A tryptophan on a helix of the target, a RING-type E3 ubiquitin transferase from Prunus, marks one side of the binding site. Loops rich in cysteine and hydrophobic residues lie beside it, and an N-terminal strand forms the other side.

Target sequence: MEACIKIEVIVDDVAEDDEVQPAFVPASKSAIEKLERVRVETAGVCCSVCIAEIAVGSEGRGLPCSHIYHEACIVEWLEKSHFCPLCRFSLPA

Starting design, a 65-residue minibinder: QRIRRSFYFPMSASPRKILRFLAKELKPLSFIIEKNMKKIHSKKEFLKFLIKFSKLHPEVKVEIQ

Predicted starting complex, target first:
């Protein structure tokens, strides 16, 4: 028997109101520029955009929801979408 | 409402086909999946990515059966 990869996802039931946010709208330039600078002092903090660790001792960017990202990663993301990649916290657009 | 969906892929399946399928099913995460596909060049890298991705995005659960 060939081994299988099972992928289980939890999604919203979108039949009635999927695409509630149909346009990917960038965050405002000022919102991106005002992102909090966060020095990562603990191993194991990962950027969920590039799926890679943020180096201990380096500086990341934090959103108001407290999620932390590499600066380049979150800037690239926010230039396409004003939502936190993890929890969908909305930044000013 | 939140619903749970399960998908099964043989280990022989193309990593890129699986990732493109997931990007379509996981609309909020599609940009993340598509950006990271460029870094995946082997089945081993693909499996490591899936496990790490599922830890960072708990709405996705990955299991080898």
């Amino acid at each position: 028997m060939e081994a299988c990869i099972k992928i289980e996802v939890i999604v919203d039931d979108v039949a009635e109101d999927d695409e509630v946010q149909p346009a990917f709208v960038p965050a405002s330039k000022s919102a991106i520029e005002k992102l909090e600078r966060v020095r990562v002092e603990t191993a194991g903090v990962c950027c969920s955009v590039c799926i890679a660790e943020i180096a201990v001792g380096s500086e990341g960017r934090g959103l108001p929801c407290s999620h932390i990202y590499h600066e380049a990663c979150i800037v690239e993301w926010l230039e396409k979408s004003h939502f936190c990649p993890l929890c969908r916290f909305s930044l000013p657009a | 409402q939140r619903i749970r969906r399960s998908f099964y892929f043989p280990m022989s399946a193309s990593p890129r086909k699986i990732l493109r399928f997931l990007a379509k099913e996981l609309k909020p995460l599609s940009f993340i999946i598509e950006k990271n596909m460029k870094k995946i060049h082997s089945k081993k890298e693909f499996l490591k990515f899936l496990i790490k991705f599922s830890k960072l995005h708990p709405e996705v659960k990955v299991e080898i059966q």

The binder's two strands pair with either edge of the target strand, which runs from Cys4 to Asp12. Its second helix meets target Trp77, and its third lies against target Ile51. All structures and outcomes here are computational predictions, with no experiment behind them. Substitutions always refer to the binder.

## Trial 1: Positions 5, 32 and 46

The starting design, as the first working design, receives Arg5Gln+Ile32Glu+Phe46Leu. Binder Arg5 pairs through its backbone with target Val9, Ile32 sits against target Val49, Ile51 and Trp77, and Phe46 touches target Ile5.

The variant ranks lower and is dropped. No reliable complex emerges, so new contacts are unknown. Placing a carboxylate among hydrophobic side chains is a plausible cost, though the other substitutions may contribute.

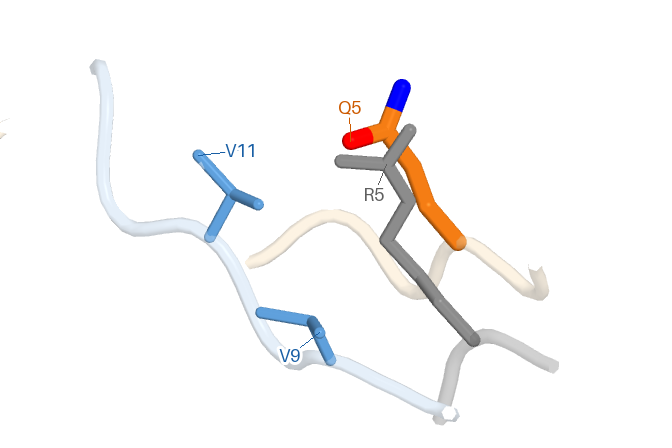
Arg5Gln near target Val9 and Val11, with the old side chain gray, the new one orange and target residues blue. These views use one predicted model apiece and draw its polar contacts as dashes; only those that persist from model to model count as bonds in the text.

## Trial 2: Positions 2 and 18

Arg2Leu+Ile18Ser replaces an arginine that touches target Ile10 and forms a salt bridge with Asp12, and an isoleucine that grazes target Ile5 and Ile7.

Predicted binding is about the same, and the working design stands. Binder Leu2 still touches both target residues, while new contacts appear elsewhere along the target strand. The salt bridge seems dispensable, or those additions offset it.

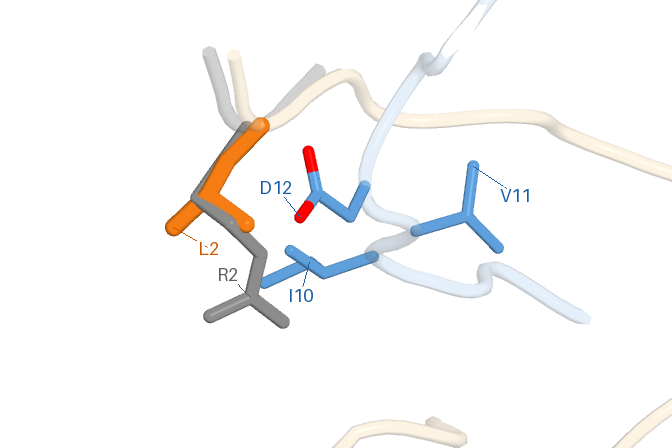
Arg2Leu beside target Ile10, Val11 and Asp12.

## Trial 3: Positions 1 and 57

Gln1Pro+His57Tyr changes two loop residues, which hydrogen-bond to the backbones of target Asp13 and Ser48, respectively.

The result is a predicted gain, and both substitutions enter the working design. Pro1 keeps its bond and rests against target Asp13. Tyr57 also keeps its bond, adds another to the target Ser48 side chain, and lies against Ser48 and Leu86. Binder Glu59 gains a salt bridge with target Arg88. The larger ring may span the target loops better, but this trial cannot separate the two substitutions.

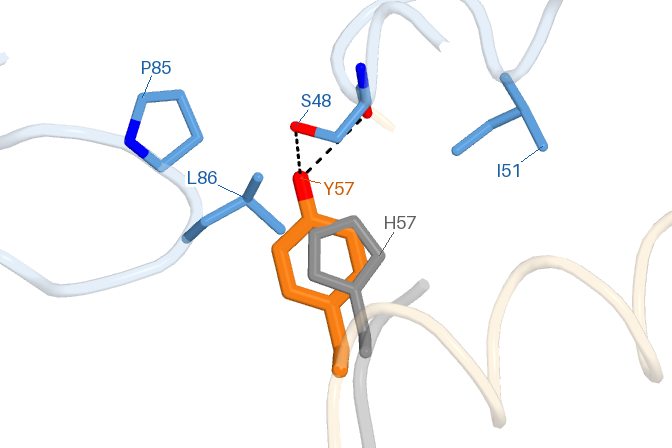
His57Tyr among target Ser48, Ile51, Pro85 and Leu86.

## Trial 4: Positions 31, 46 and 52

Phe31Met+Phe46Lys+Lys52Glu alters three helical residues. Binder Phe31 covers target Glu76, Trp77 and Lys80, Phe46 meets target Ile5, and Lys52 meets target Ile51.

This combination ranks worse and is set aside. Met31 reaches target Phe24, Trp77 and Lys80, but Lys46 and Glu52 only brush their partners. Thinner cover over two target isoleucines could explain the loss, as could removal of the ring at position 31.

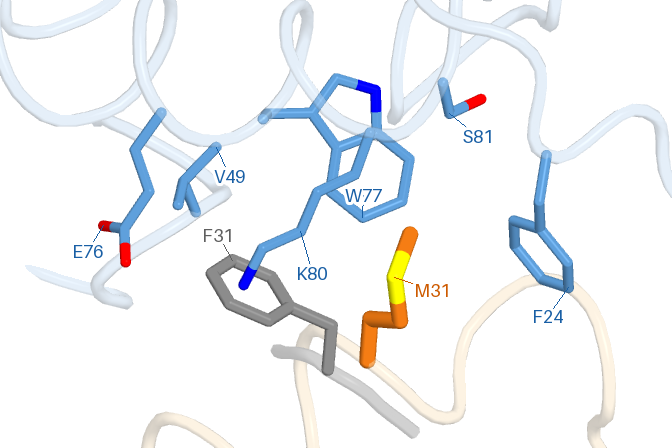
Phe31Met with target Phe24, Glu76, Trp77 and Lys80.

## Trial 5: Positions 7 and 31

Phe7Tyr+Phe31Arg replaces two phenylalanines, the first paired by its backbone with target Ile7 and the second lying on the target helix.

Predicted binding is weaker, so neither is kept. Tyr7 preserves the pairing. Arg31 touches target Trp77 and hydrogen-bonds to Ser81 but leaves Glu76 and Lys80, and binder Glu59 loses its salt bridge. A flexible, charged side chain may cover this helix less well than a ring, although its effect is not isolated.

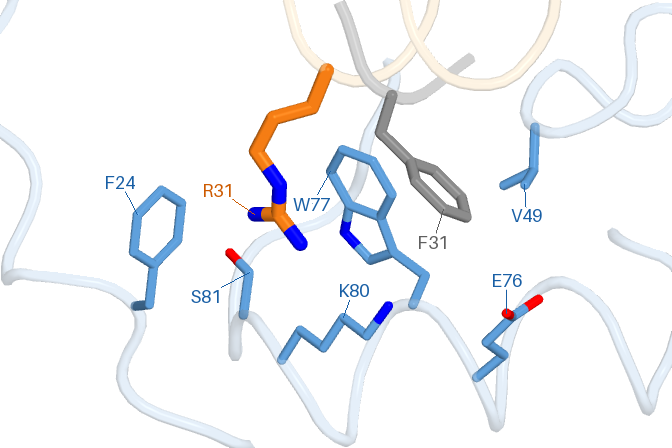
Phe31Arg near target Glu76, Trp77, Lys80 and Ser81.

## Trial 6: Positions 5, 9 and 11

Arg5Lys+Phe9Tyr+Met11Ile changes residues whose backbones bond to target Val9, Ile5 and Ala3. Binder Phe9 also touches target Ile7, and Met11 touches target Ala3 and Ile5.

The ranking is essentially unchanged, and the working design stays. All those contacts survive, Lys5 now leans on target Val9, and binder Phe46 leaves target Ile5. Strand pairing uses main-chain atoms, which probably explains its tolerance of similar side chains.

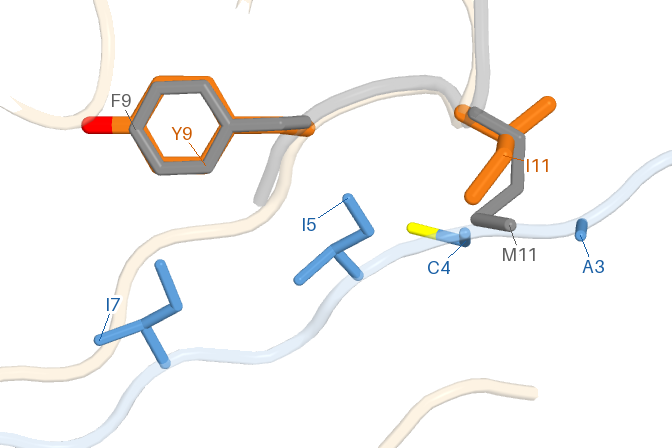
Met11Ile and Phe9Tyr along target Ala3, Cys4, Ile5 and Ile7.

## Trial 7: Positions 32 and 39

Ile32Ala+Lys39Arg falls on the second helix, where Ile32 contacts target Val49 and Trp77, and Lys39 hydrogen-bonds to the backbone of target Cys50.

A large predicted loss follows, and the pair is discarded. The binder cannot be placed with confidence. Alanine may leave a hydrophobic gap, which would fit the loss with glutamate in trial 1, but the bulkier arginine could also interfere.

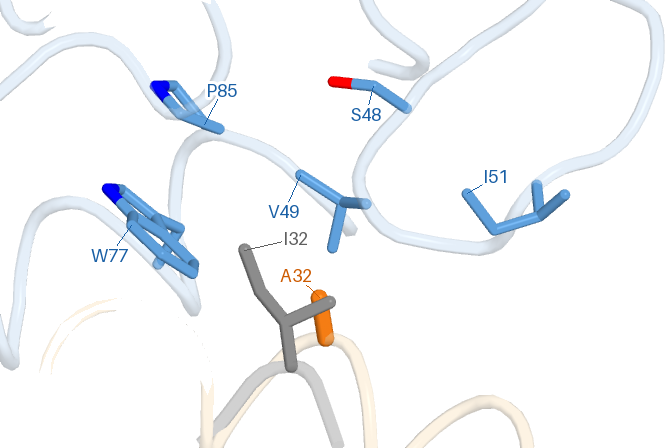
Ile32Ala facing target Val49, Ile51, Trp77 and Pro85.

## Trial 8: Positions 8 and 31

Tyr8Trp+Phe31Tyr exchanges one ring lying on target Lys6 and another lying on target Glu76, Trp77 and Lys80.

The variant ranks about level with the working design and is not adopted. Both new rings retain those contacts, and Tyr31 adds a hydrogen bond to target Glu76. That bond may do little more than replace bonds to water.

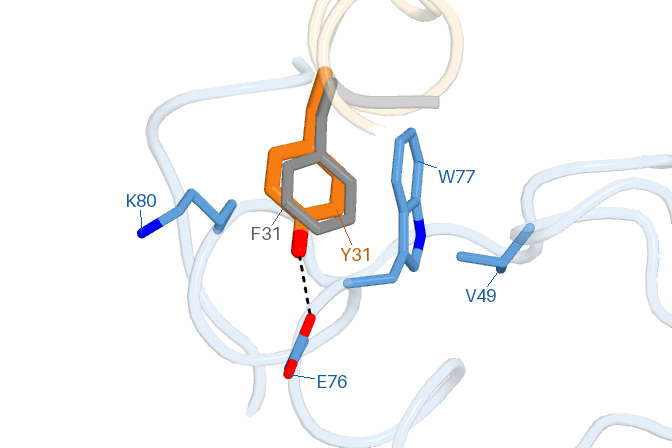
Phe31Tyr beside target Val49, Glu76, Trp77 and Lys80.

## Trial 9: Positions 57 and 63

Tyr57Ser+Glu63Pro replaces the tyrosine at target Ser48 and Leu86, and a second-strand glutamate whose backbone pairs with target Lys6.

The design is predicted to bind much more weakly and is dropped. There is no dependable model of the complex, but either substitution could be responsible. Serine lacks the ring's reach, while proline has no backbone amide hydrogen and tends to disrupt a sheet.

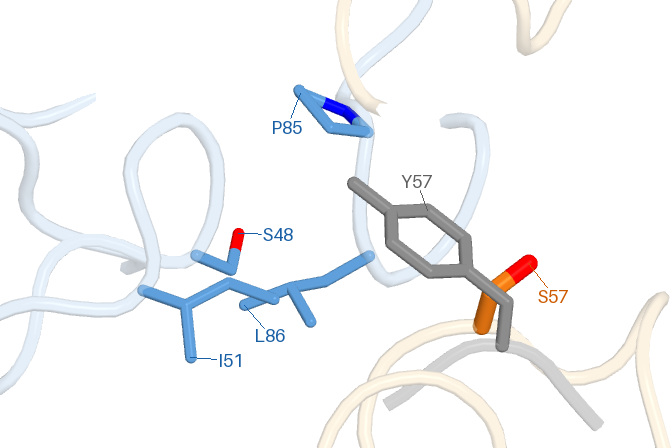
Tyr57Ser with target Ser48, Ile51, Pro85 and Leu86.

## Trial 10: Positions 5 and 57

Arg5Lys+Tyr57His changes the residue paired with target Val9 and restores histidine where tyrosine contacts target Ser48 and Leu86.

It ranks lower, leaving the working design intact. Both backbone contacts persist and binder Ser12 gains bonds to target Glu2, but His57 lacks the tyrosine's packing and second hydrogen bond. Since Arg5Lys belongs to the neutral set in trial 6, position 57 is the likelier cause, though it is not tested alone.

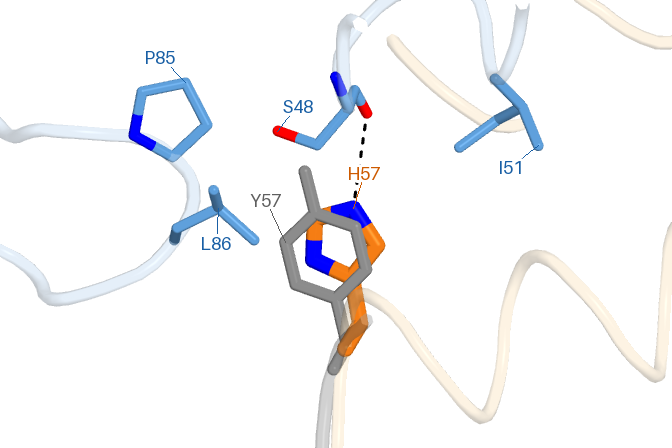
Tyr57His near target Ser48, Ile51, Pro85 and Leu86.

## Trial 11: Positions 53, 59 and 65

In Phe53Leu+Glu59Leu+Gln65Arg, the outgoing phenylalanine only grazes target Ile51. The glutamate pairs with target Ile10 and forms a salt bridge with Arg88, and the glutamine pairs with target Cys4.

Predicted binding is far weaker, and none is retained. No trustworthy placement is available to explain why. Leucine cannot form the salt bridge, and shrinking Phe53 might disturb the binder's own core.

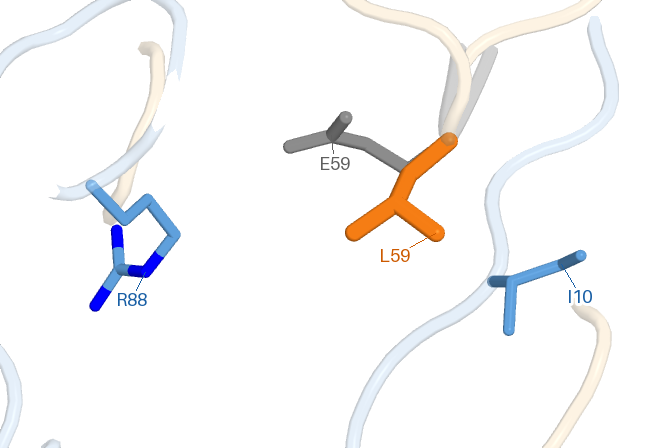
Glu59Leu beside target Ile10 and Arg88.

## Trial 12: Positions 28, 43 and 61

Pro28Phe+Lys43Phe+Lys61Arg replaces a proline that skims target Phe24 and Trp77, a lysine without a consistent target partner, and a lysine paired with target Glu8.

The predicted gain is large, and all three join the working design. Phe28 settles against target Trp77, Phe83, Pro85 and Arg88, and Phe43 reaches target Ile5. Arg61 keeps the pairing, adds a salt bridge to target Glu8 and touches Ile10. Binder Phe7, Met11 and Ile32 also gain contacts, though Met11 loses its backbone bond. Filling a largely hydrophobic patch with a ring is an attractive explanation, but the credit belongs to the set.

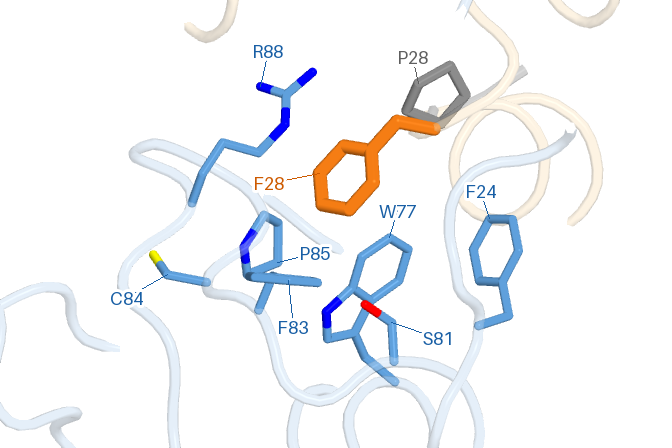
Pro28Phe among target Trp77, Phe83, Pro85 and Arg88.

## Trial 13: Positions 6 and 27

Ser6Thr+Lys27Pro changes a serine in faint contact with target Lys6, Ile7 and Glu8, and a lysine resting on target Asp18.

The variant ranks higher and becomes the working design. Thr6 sits against target Lys6 and Glu8, while Pro27 just brushes target Phe24. Binder Glu25 now meets target Val9, and Arg61 loses its salt bridge. Threonine's branched side chain suits a strand and proline may steady the start of the helix, so the benefit could lie partly in the binder's own shape.

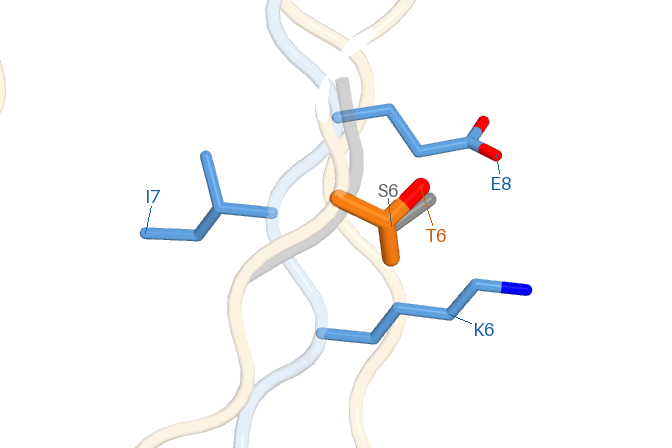
Ser6Thr opposite target Lys6, Ile7 and Glu8.

## Trial 14: Positions 28, 57 and 61

Phe28Pro+Tyr57Phe+Arg61Lys replaces the ring beside target Trp77 and Phe83, the tyrosine bonded to target Ser48, and the arginine at target Glu8 and Ile10.

It ranks far worse and is discarded. Pro28 hardly reaches target Trp77 and Arg88. Phe57 still touches target Ser48 and Leu86 but loses the hydrogen bonds and the Pro85 contact, and Lys61 keeps only its backbone pairing. Binder Phe7, Glu25 and Ile32 shed contacts too. The loss probably reflects undoing much of trial 12, with an unknown share from the missing hydroxyl.

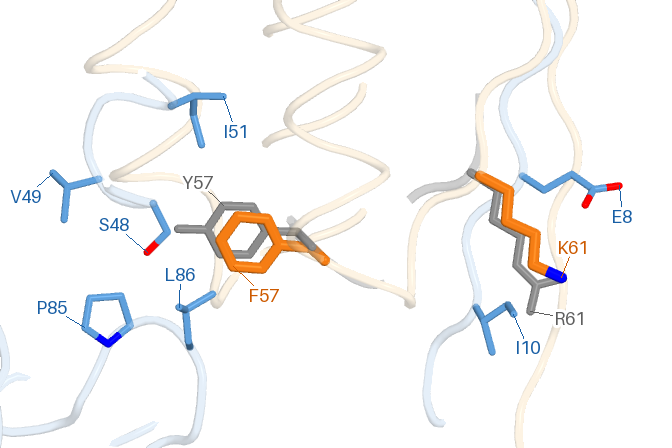
Tyr57Phe and Arg61Lys with target Glu8, Ile10, Ser48 and Leu86.

## Trial 15: Positions 9 and 53

Phe9Met+Phe53Ile replaces a phenylalanine that pairs with target Ile5 and covers Ile7, and another at the fringe of target Ile51.

The outcome is a large predicted loss, so the working design stands. Met9 keeps the pairing but leaves target Ile7, and Ile53 has no stable target contact. Binder Glu25, Ile32 and Arg61 also lose contacts. Such scattered effects suggest that one or both rings support the binder's fold.

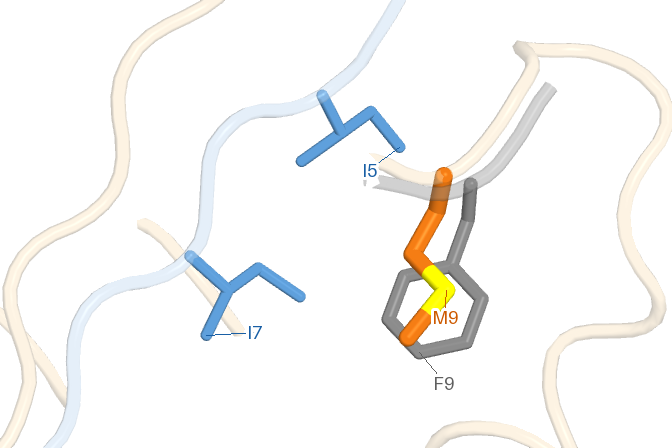
Phe9Met beside target Ile5 and Ile7.

## Trial 16: Positions 10 and 28

Pro10Tyr+Phe28Tyr changes a proline that grazes target Ala3 and the ring against target Trp77, Phe83, Pro85 and Arg88.

This design is predicted to bind more weakly and is not kept. Tyr10 touches target Glu2. Tyr28 retains target Trp77 and Arg88 and bonds to the Cys84 backbone, but gives up Phe83 and Pro85. Binder Ile32 and Leu56 also lose contacts. Accommodating the hydroxyl may shift the ring, although removing the proline could matter too.

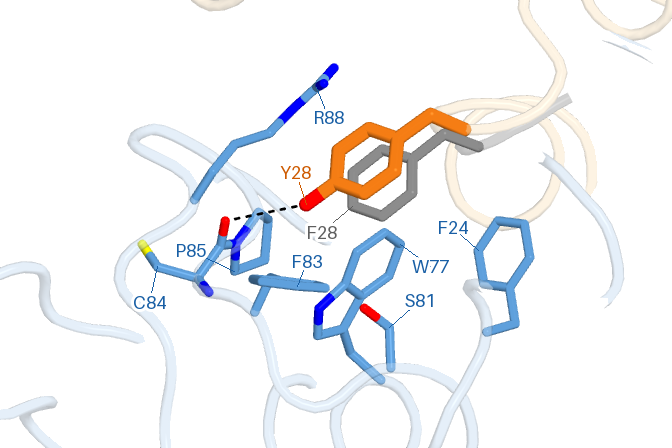
Phe28Tyr near target Trp77, Phe83, Cys84, Pro85 and Arg88.

## The resulting design

The best design carries Gln1Pro+Ser6Thr+Lys27Pro+Pro28Phe+Lys43Phe+His57Tyr+Lys61Arg, from trials 3, 12 and 13. It ranks far better than the start, and its interface is predicted with confidence.

Final sequence: PRIRRTFYFPMSASPRKILRFLAKELPFLSFIIEKNMKKIHSFKEFLKFLIKFSKLYPEVRVEIQ

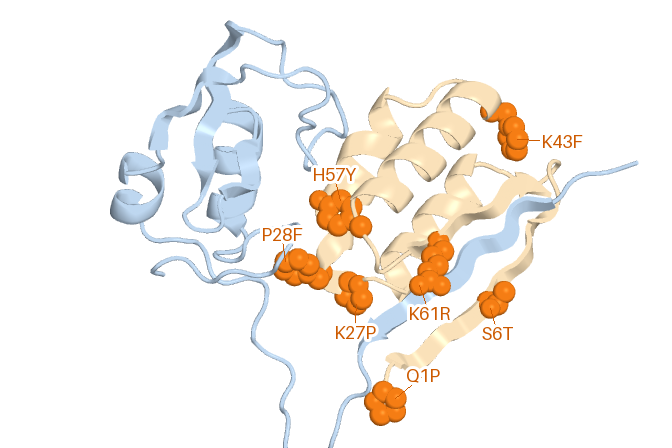
The final complex, with the target pale blue, the binder pale orange and side chains that differ from the start as orange spheres.

## What the predictions favor

The predictions favor a binder that pairs with both edges of the target strand while covering the hydrophobic surface around target Trp77. Because every trial combines substitutions, preferences at single positions remain inferences.

On the binder's helical side, the favored pattern is phenylalanine at 28 against target Trp77, Phe83 and Pro85, an aromatic ring at 31 over the target helix, and isoleucine at 32 against target Val49. Tyrosine at 57 offers both a ring for target Leu86 and hydrogen bonds for Ser48. Along the strands, the best design uses threonine at 6, an aromatic at 9 over target Ile7 and arginine at 61 over target Ile10, with nearby Glu59 facing target Arg88.

The lower-ranked designs argue against charged or small residues at binder position 32, proline or tyrosine at 28, proline at 63, and replacing Tyr57. They also caution against removing the rings at 9, 31, 46 and 53, even where target contact is slight. An extra polar contact does not reliably bring a predicted gain, especially when hydrophobic packing is lost alongside it.